# Side-chain swaps at an antibody Fv interface with endolysin

Target, endolysin: MIRVLVIAAAAMLAATPTAHASPVRPDTARVERYVRAHYPEVGTIGTVRSDRLPDHPSGRACDLMVPGWDTPEGKALGDRMADDLLANAGPLGIKYVIWRQEYRTPGGVRRRMANRGNATQNHYNHVHVTTWGDQGTEAL

Starting Fv, numbered sequentially along each chain: VH: QITLKESGPTLVKPTQTLTLTCTVSGFSLTSNSVHWIRQPPGKALEWLGVIYLRGKKKYNAAFMSRLTITKDNSKNQVVLTMNNMDPVDTATYYCARLDRIGIVLDYWGQGTLVTVSS VL: DIQMTQSPSSLSASVGDRVTITCKASQDIKYFLAWYQQKPGKAPKLLIYDGSKRATGVPDRFSGSGYGTDFTFTISSLQPEDIATYFCQQSYTVPFTFGQGTKLEIK

A model of the two together, with the target as the first chain:
Amino acid sequence: MIRVLVIAAAAMLAATPTAHASPVRPDTARVERYVRAHYPEVGTIGTVRSDRLPDHPSGRACDLMVPGWDTPEGKALGDRMADDLLANAGPLGIKYVIWRQEYRTPGGVRRRMANRGNATQNHYNHVHVTTWGDQGTEAL
Amino acid sequence: QITLKESGPTLVKPTQTLTLTCTVSGFSLTSNSVHWIRQPPGKALEWLGVIYLRGKKKYNAAFMSRLTITKDNSKNQVVLTMNNMDPVDTATYYCARLDRIGIVLDYWGQGTLVTVSS
Amino acid sequence: DIQMTQSPSSLSASVGDRVTITCKASQDIKYFLAWYQQKPGKAPKLLIYDGSKRATGVPDRFSGSGYGTDFTFTISSLQPEDIATYFCQQSYTVPFTFGQGTKLEIK
């Protein structure tokens, strides 16, 4: 069983100097574009950041901030995004998703995660996506 | 096969409202968004707007006060309405499909030239 | 809005020449860059997506490279049928924006 530890807090908005920014992996960039194309409600997408786990530092993860996450409408948006992303995991290269304290894989694994404290640490305010890196299958 | 086709008037007088219909075939408007783009003669392409799969809309800020985009999934139609046309709006108007994963505008209509003159 | 600056505006070359066109984005657009070919009176045709990947059916003389803000499009050996205008386009965020184009002529 993989324990997923997500560090709370600020989605990092990319700042301007690009000299040595860690690259977002191809699958993760593809998820970002998918979300921008289908979910215009999501304004902020966090990608590369410091973390104890390698997912974000290696450019394999993104956090999709859900506006109004504490309302029924926001919960419905997050639920829809999580389902949609997992249904498209092959083309997008998605390994797993975390939403509202639940770890889910494309293969149907679902696990409730331990309480980490606040809404950010428990993934109540965002949908977390971890990708394989470069395994997505969509060709054009 | 995947096709998009723009239809509507080719000549419009200043101040009139332009309505163009994009009819699609070979894919579902529930799977792919359709974007409107125009190209004034000899100039760069300009993105106008999109209606997303679930009905939300985004318009280029330069045109948003005059634009409406709607769709009918069952008729395979996406409709562009642009109010208060001016001669500077003379352009070839295209509809184009965004691929299902959101990477690129992969299929384009042939375009329709709309001339705005008195 | 993200501005796309393309260079050169026009280019004249001989069959067999290597042709290079550049495109610069006003902010970081990661991989989200496409190159299109447009012949007179026709819609743009996709050649390159994600900065470097060829679309299905595109000859391998067409290539692209780049990440972030600086992108390059190359035709390794120019053919007569390559006479066209070439555009870059960012799809990182709406509004999608296009380079002004490079008109390619055979001398």

All structures and outcomes described here are computational predictions, not measurements.

## CDR-H2 and the CDR-L2 region

H:R54F, in CDR-H2, is predicted to stabilize the complex (H: and L: mark the binder's heavy and light chains; target residues have no prefix). The arginine forms a salt bridge with E41 and a hydrogen bond to the H38 backbone, but lies near the positive R80. Phenylalanine gives up both bonds while still resting against Y39 and R80. Relief of charge repulsion may outweigh these and a few losses elsewhere. This variant becomes the reference, the best design so far, on which each new variant is built and judged.

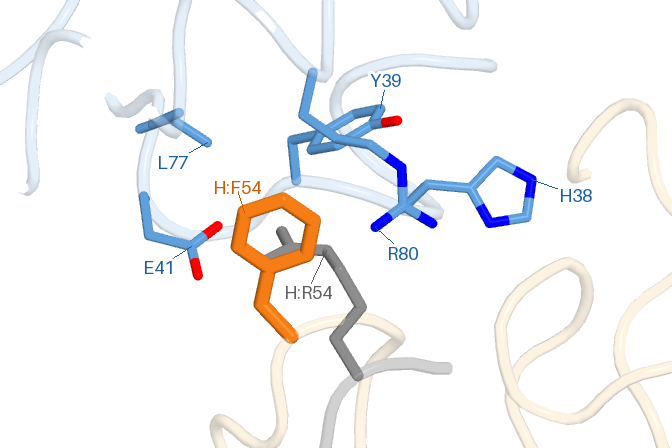
H:R54F beside H38, Y39, E41 and R80, with the old side chain gray, the new one orange and target residues blue. These views use one predicted model apiece and draw its polar contacts as dashes; only those that persist from model to model count as bonds in the text.

Together, L:Y49V and L:D50L rank far worse and are dropped. In the reference, the framework tyrosine lies against L140 and the CDR-L2 aspartate pairs with R33. The variant cannot be placed reliably on the target. Lost aromatic surface and lost charge are both plausible causes, but their effects cannot be separated.

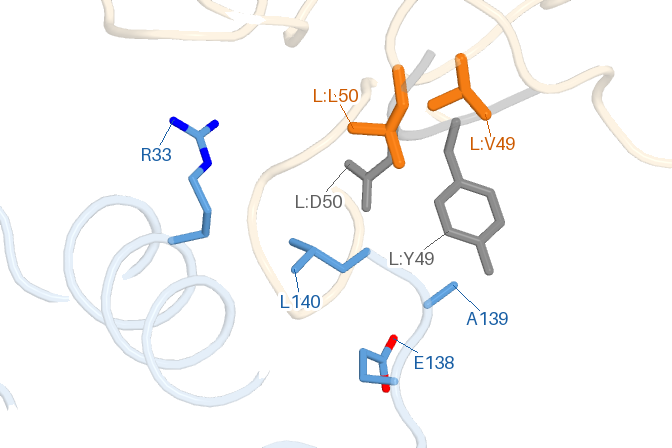
L:Y49V and L:D50L with R33, E138, A139 and L140.

H:Y52L, in CDR-H2, is predicted to destabilize the complex and is not kept. Tyrosine spans A37 and P40, where a target helix gives way to a loop, whereas leucine reaches only P40. The binder shifts, gaining contacts elsewhere but parting H:K56 from P40. A broad ring probably covers this junction better than a branched side chain.

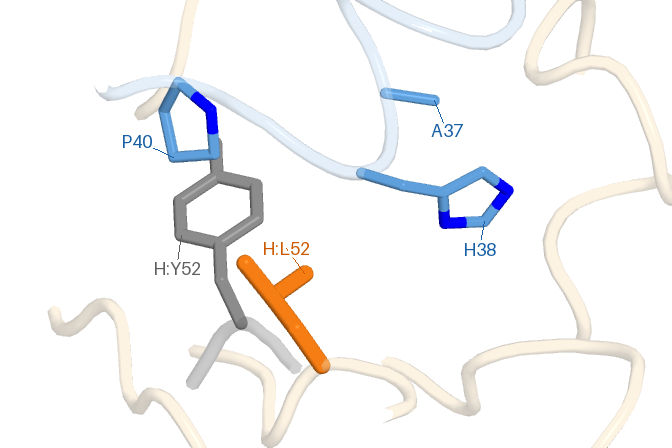
H:Y52L next to A37, H38 and P40.

## CDR-H3 and CDR-L1

The CDR-H3 pair H:I101E and H:I103Y ranks far worse, so the reference stands. H:I101 normally meets R30 and E138, and H:I103 lies along R33. No dependable arrangement emerges for the variant. Glutamate might repel E138, or tyrosine might crowd the site, but neither swap is tested alone.

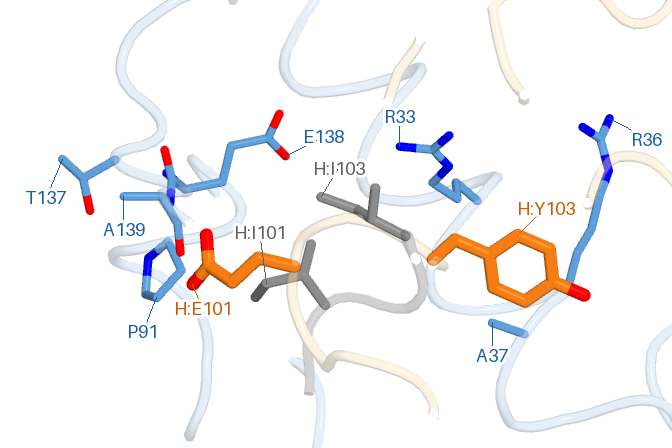
H:I101E and H:I103Y overlaid on the reference pose, near R33, A37, P91 and E138.

L:F32S, in CDR-L1, leaves the ranking essentially unchanged and is not adopted. The ring rests against R33, while serine makes no lasting contact with the target. That packing appears dispensable, perhaps because L:D50 and H:I103 also engage R33.

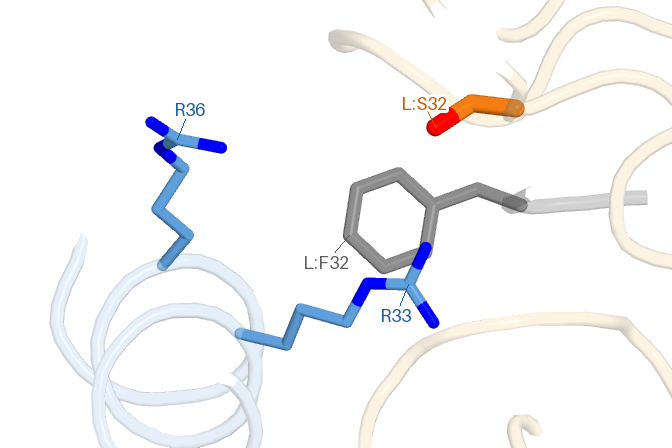
L:F32S beside R33 and R36.

H:I101F is predicted to stabilize the complex greatly and enters the reference. As the binder repositions, this CDR-H3 residue leaves R30, keeps E138 and reaches Y34 and P91. Elsewhere, L:F32 gains A29 and H:L53 loosens from H38. Aromatic rings fit well against tyrosine and proline, which likely accounts for the gain.

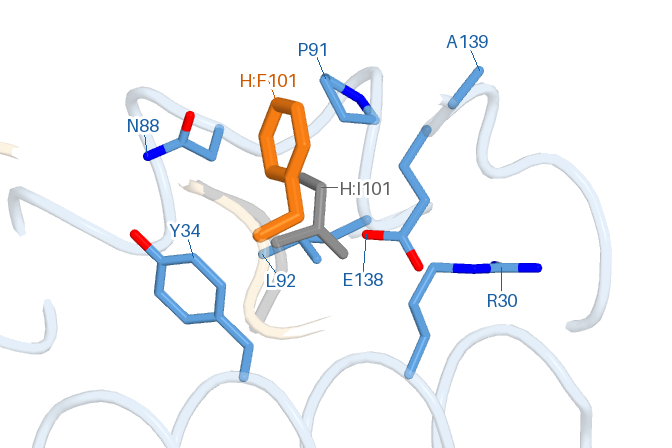
H:I101F among R30, Y34, P91, L92 and E138.

With H:D99T, the design ranks worse, and aspartate stays. Either side chain contacts L140, but the pose changes: H:I103 loses E138 and L140, and H:V104 also loses L140. New contacts with H38, Y39 and L92 evidently do not compensate. Aspartate may help hold CDR-H3 in a shape that fits the target's C-terminal tail.

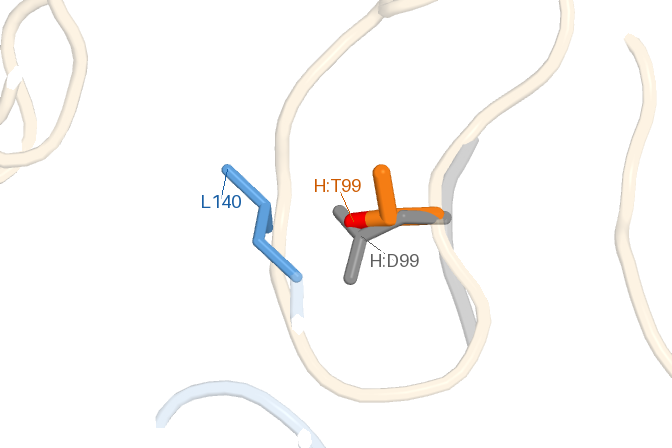
H:D99T beside L140, with the previous binder overlaid on the new pose.

H:V104L is predicted to destabilize the complex substantially and is discarded. Valine sits against L140, yet the longer leucine finds no steady partner. The hydrogen bond from H:R100 to N88 also disappears, and L:K53 approaches the like-charged R30. Valine's compact, β-branched shape may support CDR-H3 in a way that hydrophobicity alone cannot.

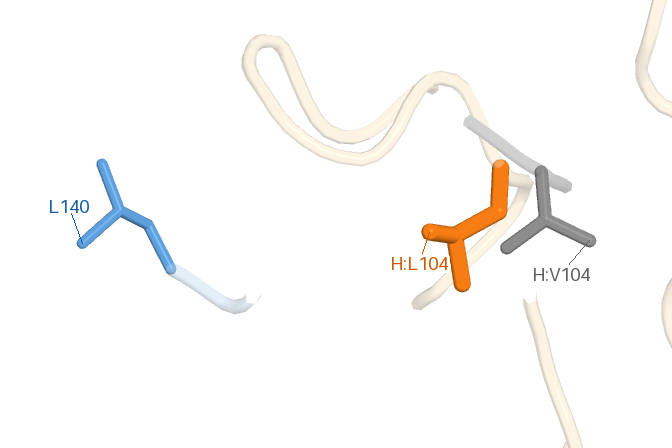
H:V104L next to L140.

## CDR-L3, CDR-L2 and CDR-H2

L:S91D, in CDR-L3, ranks far worse and is left out. Serine only grazes R33, whereas aspartate forms a salt bridge with it, and L:Y49 and L:T56 gain hydrogen bonds to the L140 backbone. These contacts do not explain the result. One possibility is the cost of stripping water from a carboxylate when R33 already has a partner in L:D50.

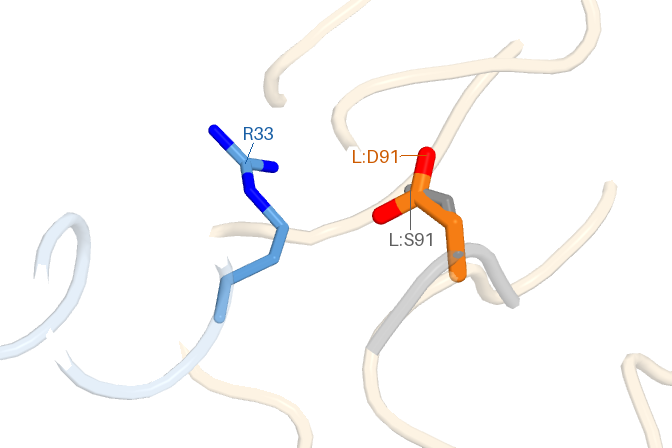
L:S91D beside R33.

The CDR-L2 swap L:S52L ranks worse and is also set aside. Serine has no consistent target contact, and leucine merely brushes T16. L:Y49 gains a hydrogen bond to the L140 backbone, but L:K53 comes close to R30. That repulsion, or a poorly buried hydrophobic group, could be responsible.

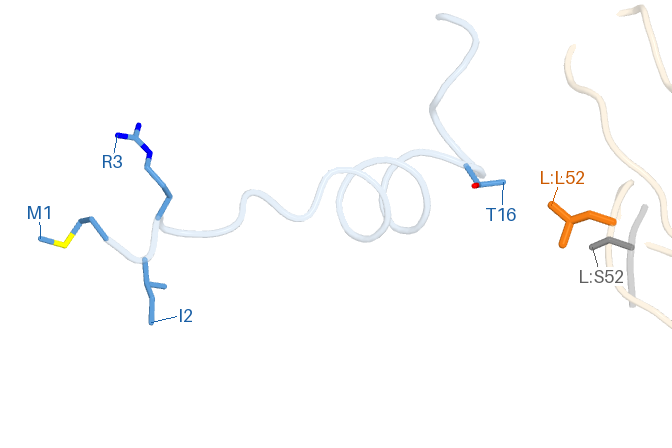
L:S52L with M1, I2, R3 and T16.

Combining H:L53R with L:S52R is predicted to stabilize the complex, and both join the reference. Where leucine only skims H38, H:R53 lies against it and forms a salt bridge with D84. Neighboring H:F54 also picks up Y39 again. L:R52, like the serine before it, has no steady target partner. The contacts point toward the heavy-chain swap, although no variant isolates its contribution.

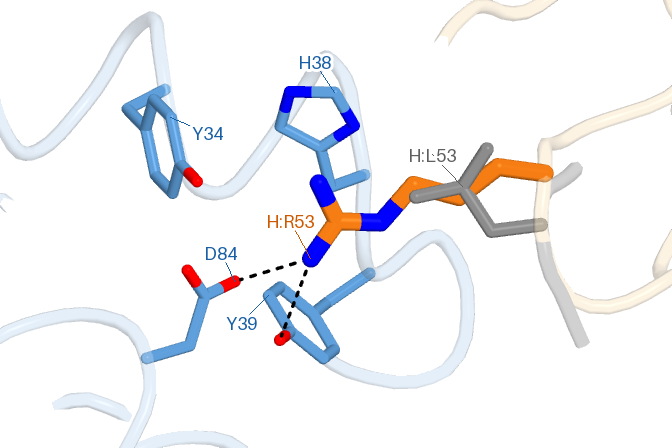
H:L53R among Y34, H38, Y39 and D84.

## The heavy-chain loops

H:D99H ranks worse than the updated reference and is not retained. Aspartate contacts L140, whereas histidine makes only glancing contact with A37 and E138. H:I103 trades E138 and L140 for R36 and A37. Threonine at H:99 also draws H:I103 off the tail, supporting the inference that aspartate helps position the loop.

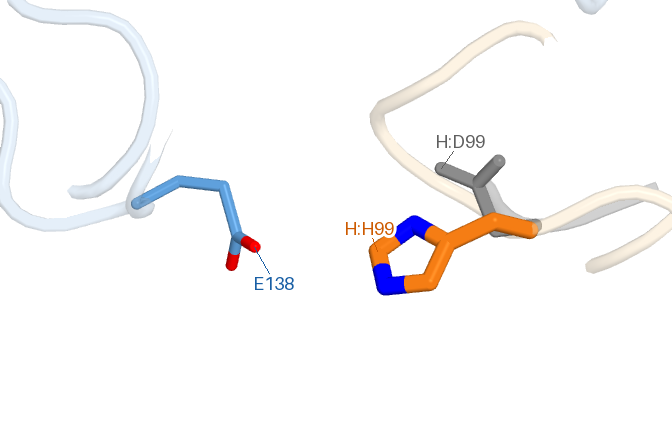
H:D99H near E138, with the previous binder overlaid on the new pose.

The variant carrying H:F54L and H:F101K is predicted to destabilize the complex, so both phenylalanines remain. Leucine keeps R80 but loses Y39. Lysine keeps E138 and bonds to the A139 backbone, but leaves Y34 and P91. The light chain gains hydrogen bonds while H:R100 loses its bond to N88. The new polar contacts seem a poor exchange for aromatic packing, though the cost cannot be assigned to either swap.

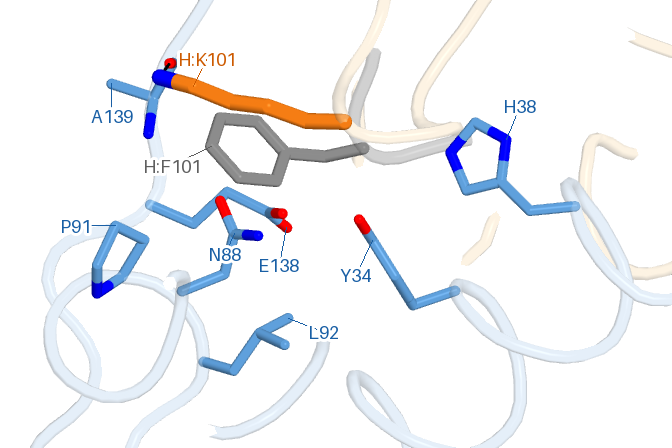
H:F101K among Y34, N88, P91, E138 and A139.

H:G102H ranks about level with the reference, which keeps its glycine. Glycine lightly touches R33 and A37, while histidine hydrogen-bonds to R33, E138 and the A139 backbone. The binder also moves, separating H:D99 from L140, H:I103 from E138 and H:K58 from P40. The gains and losses appear to cancel.

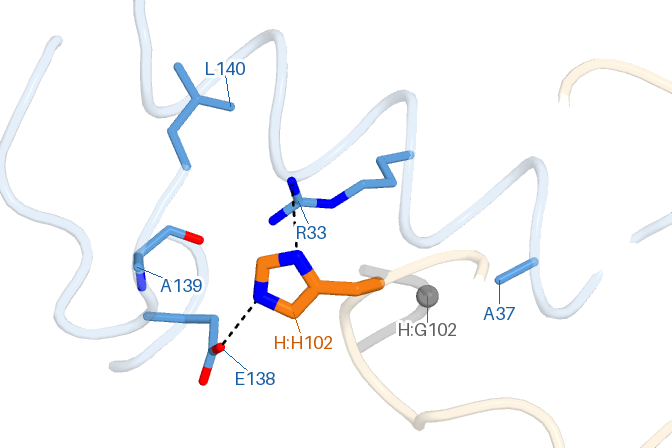
H:G102H with R33, A37, E138, A139 and L140.

Introducing H:Y52P and H:F54P together makes the design rank far worse, and neither is kept. In the reference, these CDR-H2 rings cover A37 through P40 as well as R80. The variant's placement is too uncertain to assign contacts. Proline removes the aromatic surface and restricts the backbone, so lost packing and a distorted loop may both contribute.

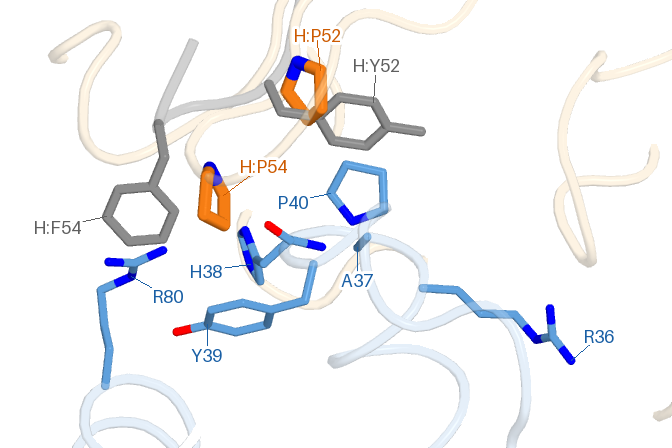
H:Y52P and H:F54P overlaid on the reference pose, near A37, H38, Y39, P40 and R80.

H:L98T, at the start of CDR-H3, is predicted to destabilize the complex strongly and is not carried forward. Leucine reaches A37, but the shorter, more polar threonine holds no persistent contact. The binder shifts, and although L:F32 gains R36, H:D99 loses L140 and H:I103 loses R33 and E138. The small hydrophobic contact at A37 may therefore help seat the whole loop.

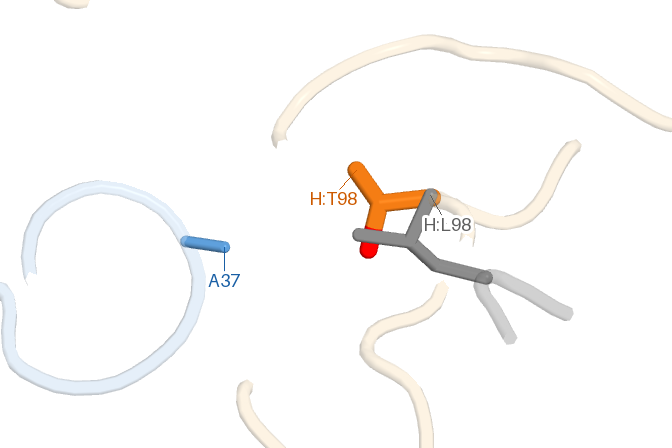
H:L98T beside A37.

## The interface as a whole

The best design carries H:L53R, H:R54F, H:I101F and L:S52R. It ranks far better than the start, and its interface is predicted with confidence.

Final Fv: VH: QITLKESGPTLVKPTQTLTLTCTVSGFSLTSNSVHWIRQPPGKALEWLGVIYRFGKKKYNAAFMSRLTITKDNSKNQVVLTMNNMDPVDTATYYCARLDRFGIVLDYWGQGTLVTVSS VL: DIQMTQSPSSLSASVGDRVTITCKASQDIKYFLAWYQQKPGKAPKLLIYDGRKRATGVPDRFSGSGYGTDFTFTISSLQPEDIATYFCQQSYTVPFTFGQGTKLEIK

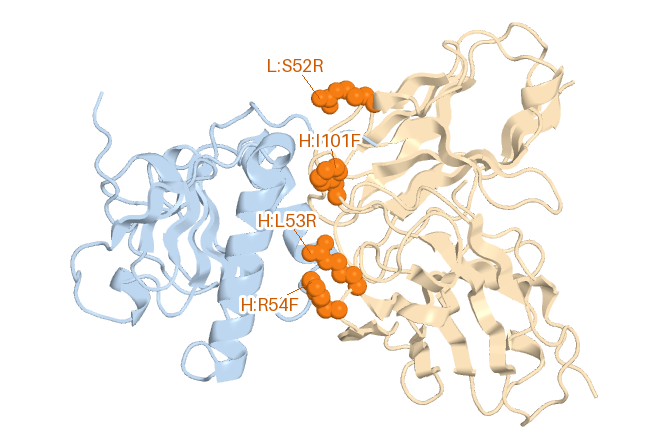
The final complex, with endolysin pale blue, the binder pale orange and side chains that differ from the start as orange spheres.

The predictions favor an interface carried mainly by CDR-H2 and CDR-H3, with aromatic rings at H:101 against Y34 and P91, at H:54 against Y39 and R80, and at H:52 across A37 and P40. Within CDR-H3, they prefer leucine at H:98 facing A37, with aspartate at H:99 and valine at H:104 beside L140. H:I103 bridges R33 and the tail, and H:R100 bonds to H38 and N88, though neither is varied alone.

Complementary charges also appear favored, with arginine at H:53 facing D84 and aspartate at L:50 facing R33, but both inferences rest on paired swaps. L:32 tolerates serine and H:102 tolerates histidine, without clear benefit.

The predictions argue against positive charge at H:54 beside R80, a further acid at L:91 beside R33 and leucine at L:52. Paired swaps also cast doubt on prolines in CDR-H2 and on either charge at H:101. Overall, the modelled target rewards well-fitted aromatic and aliphatic packing more consistently than added hydrogen bonds or salt bridges.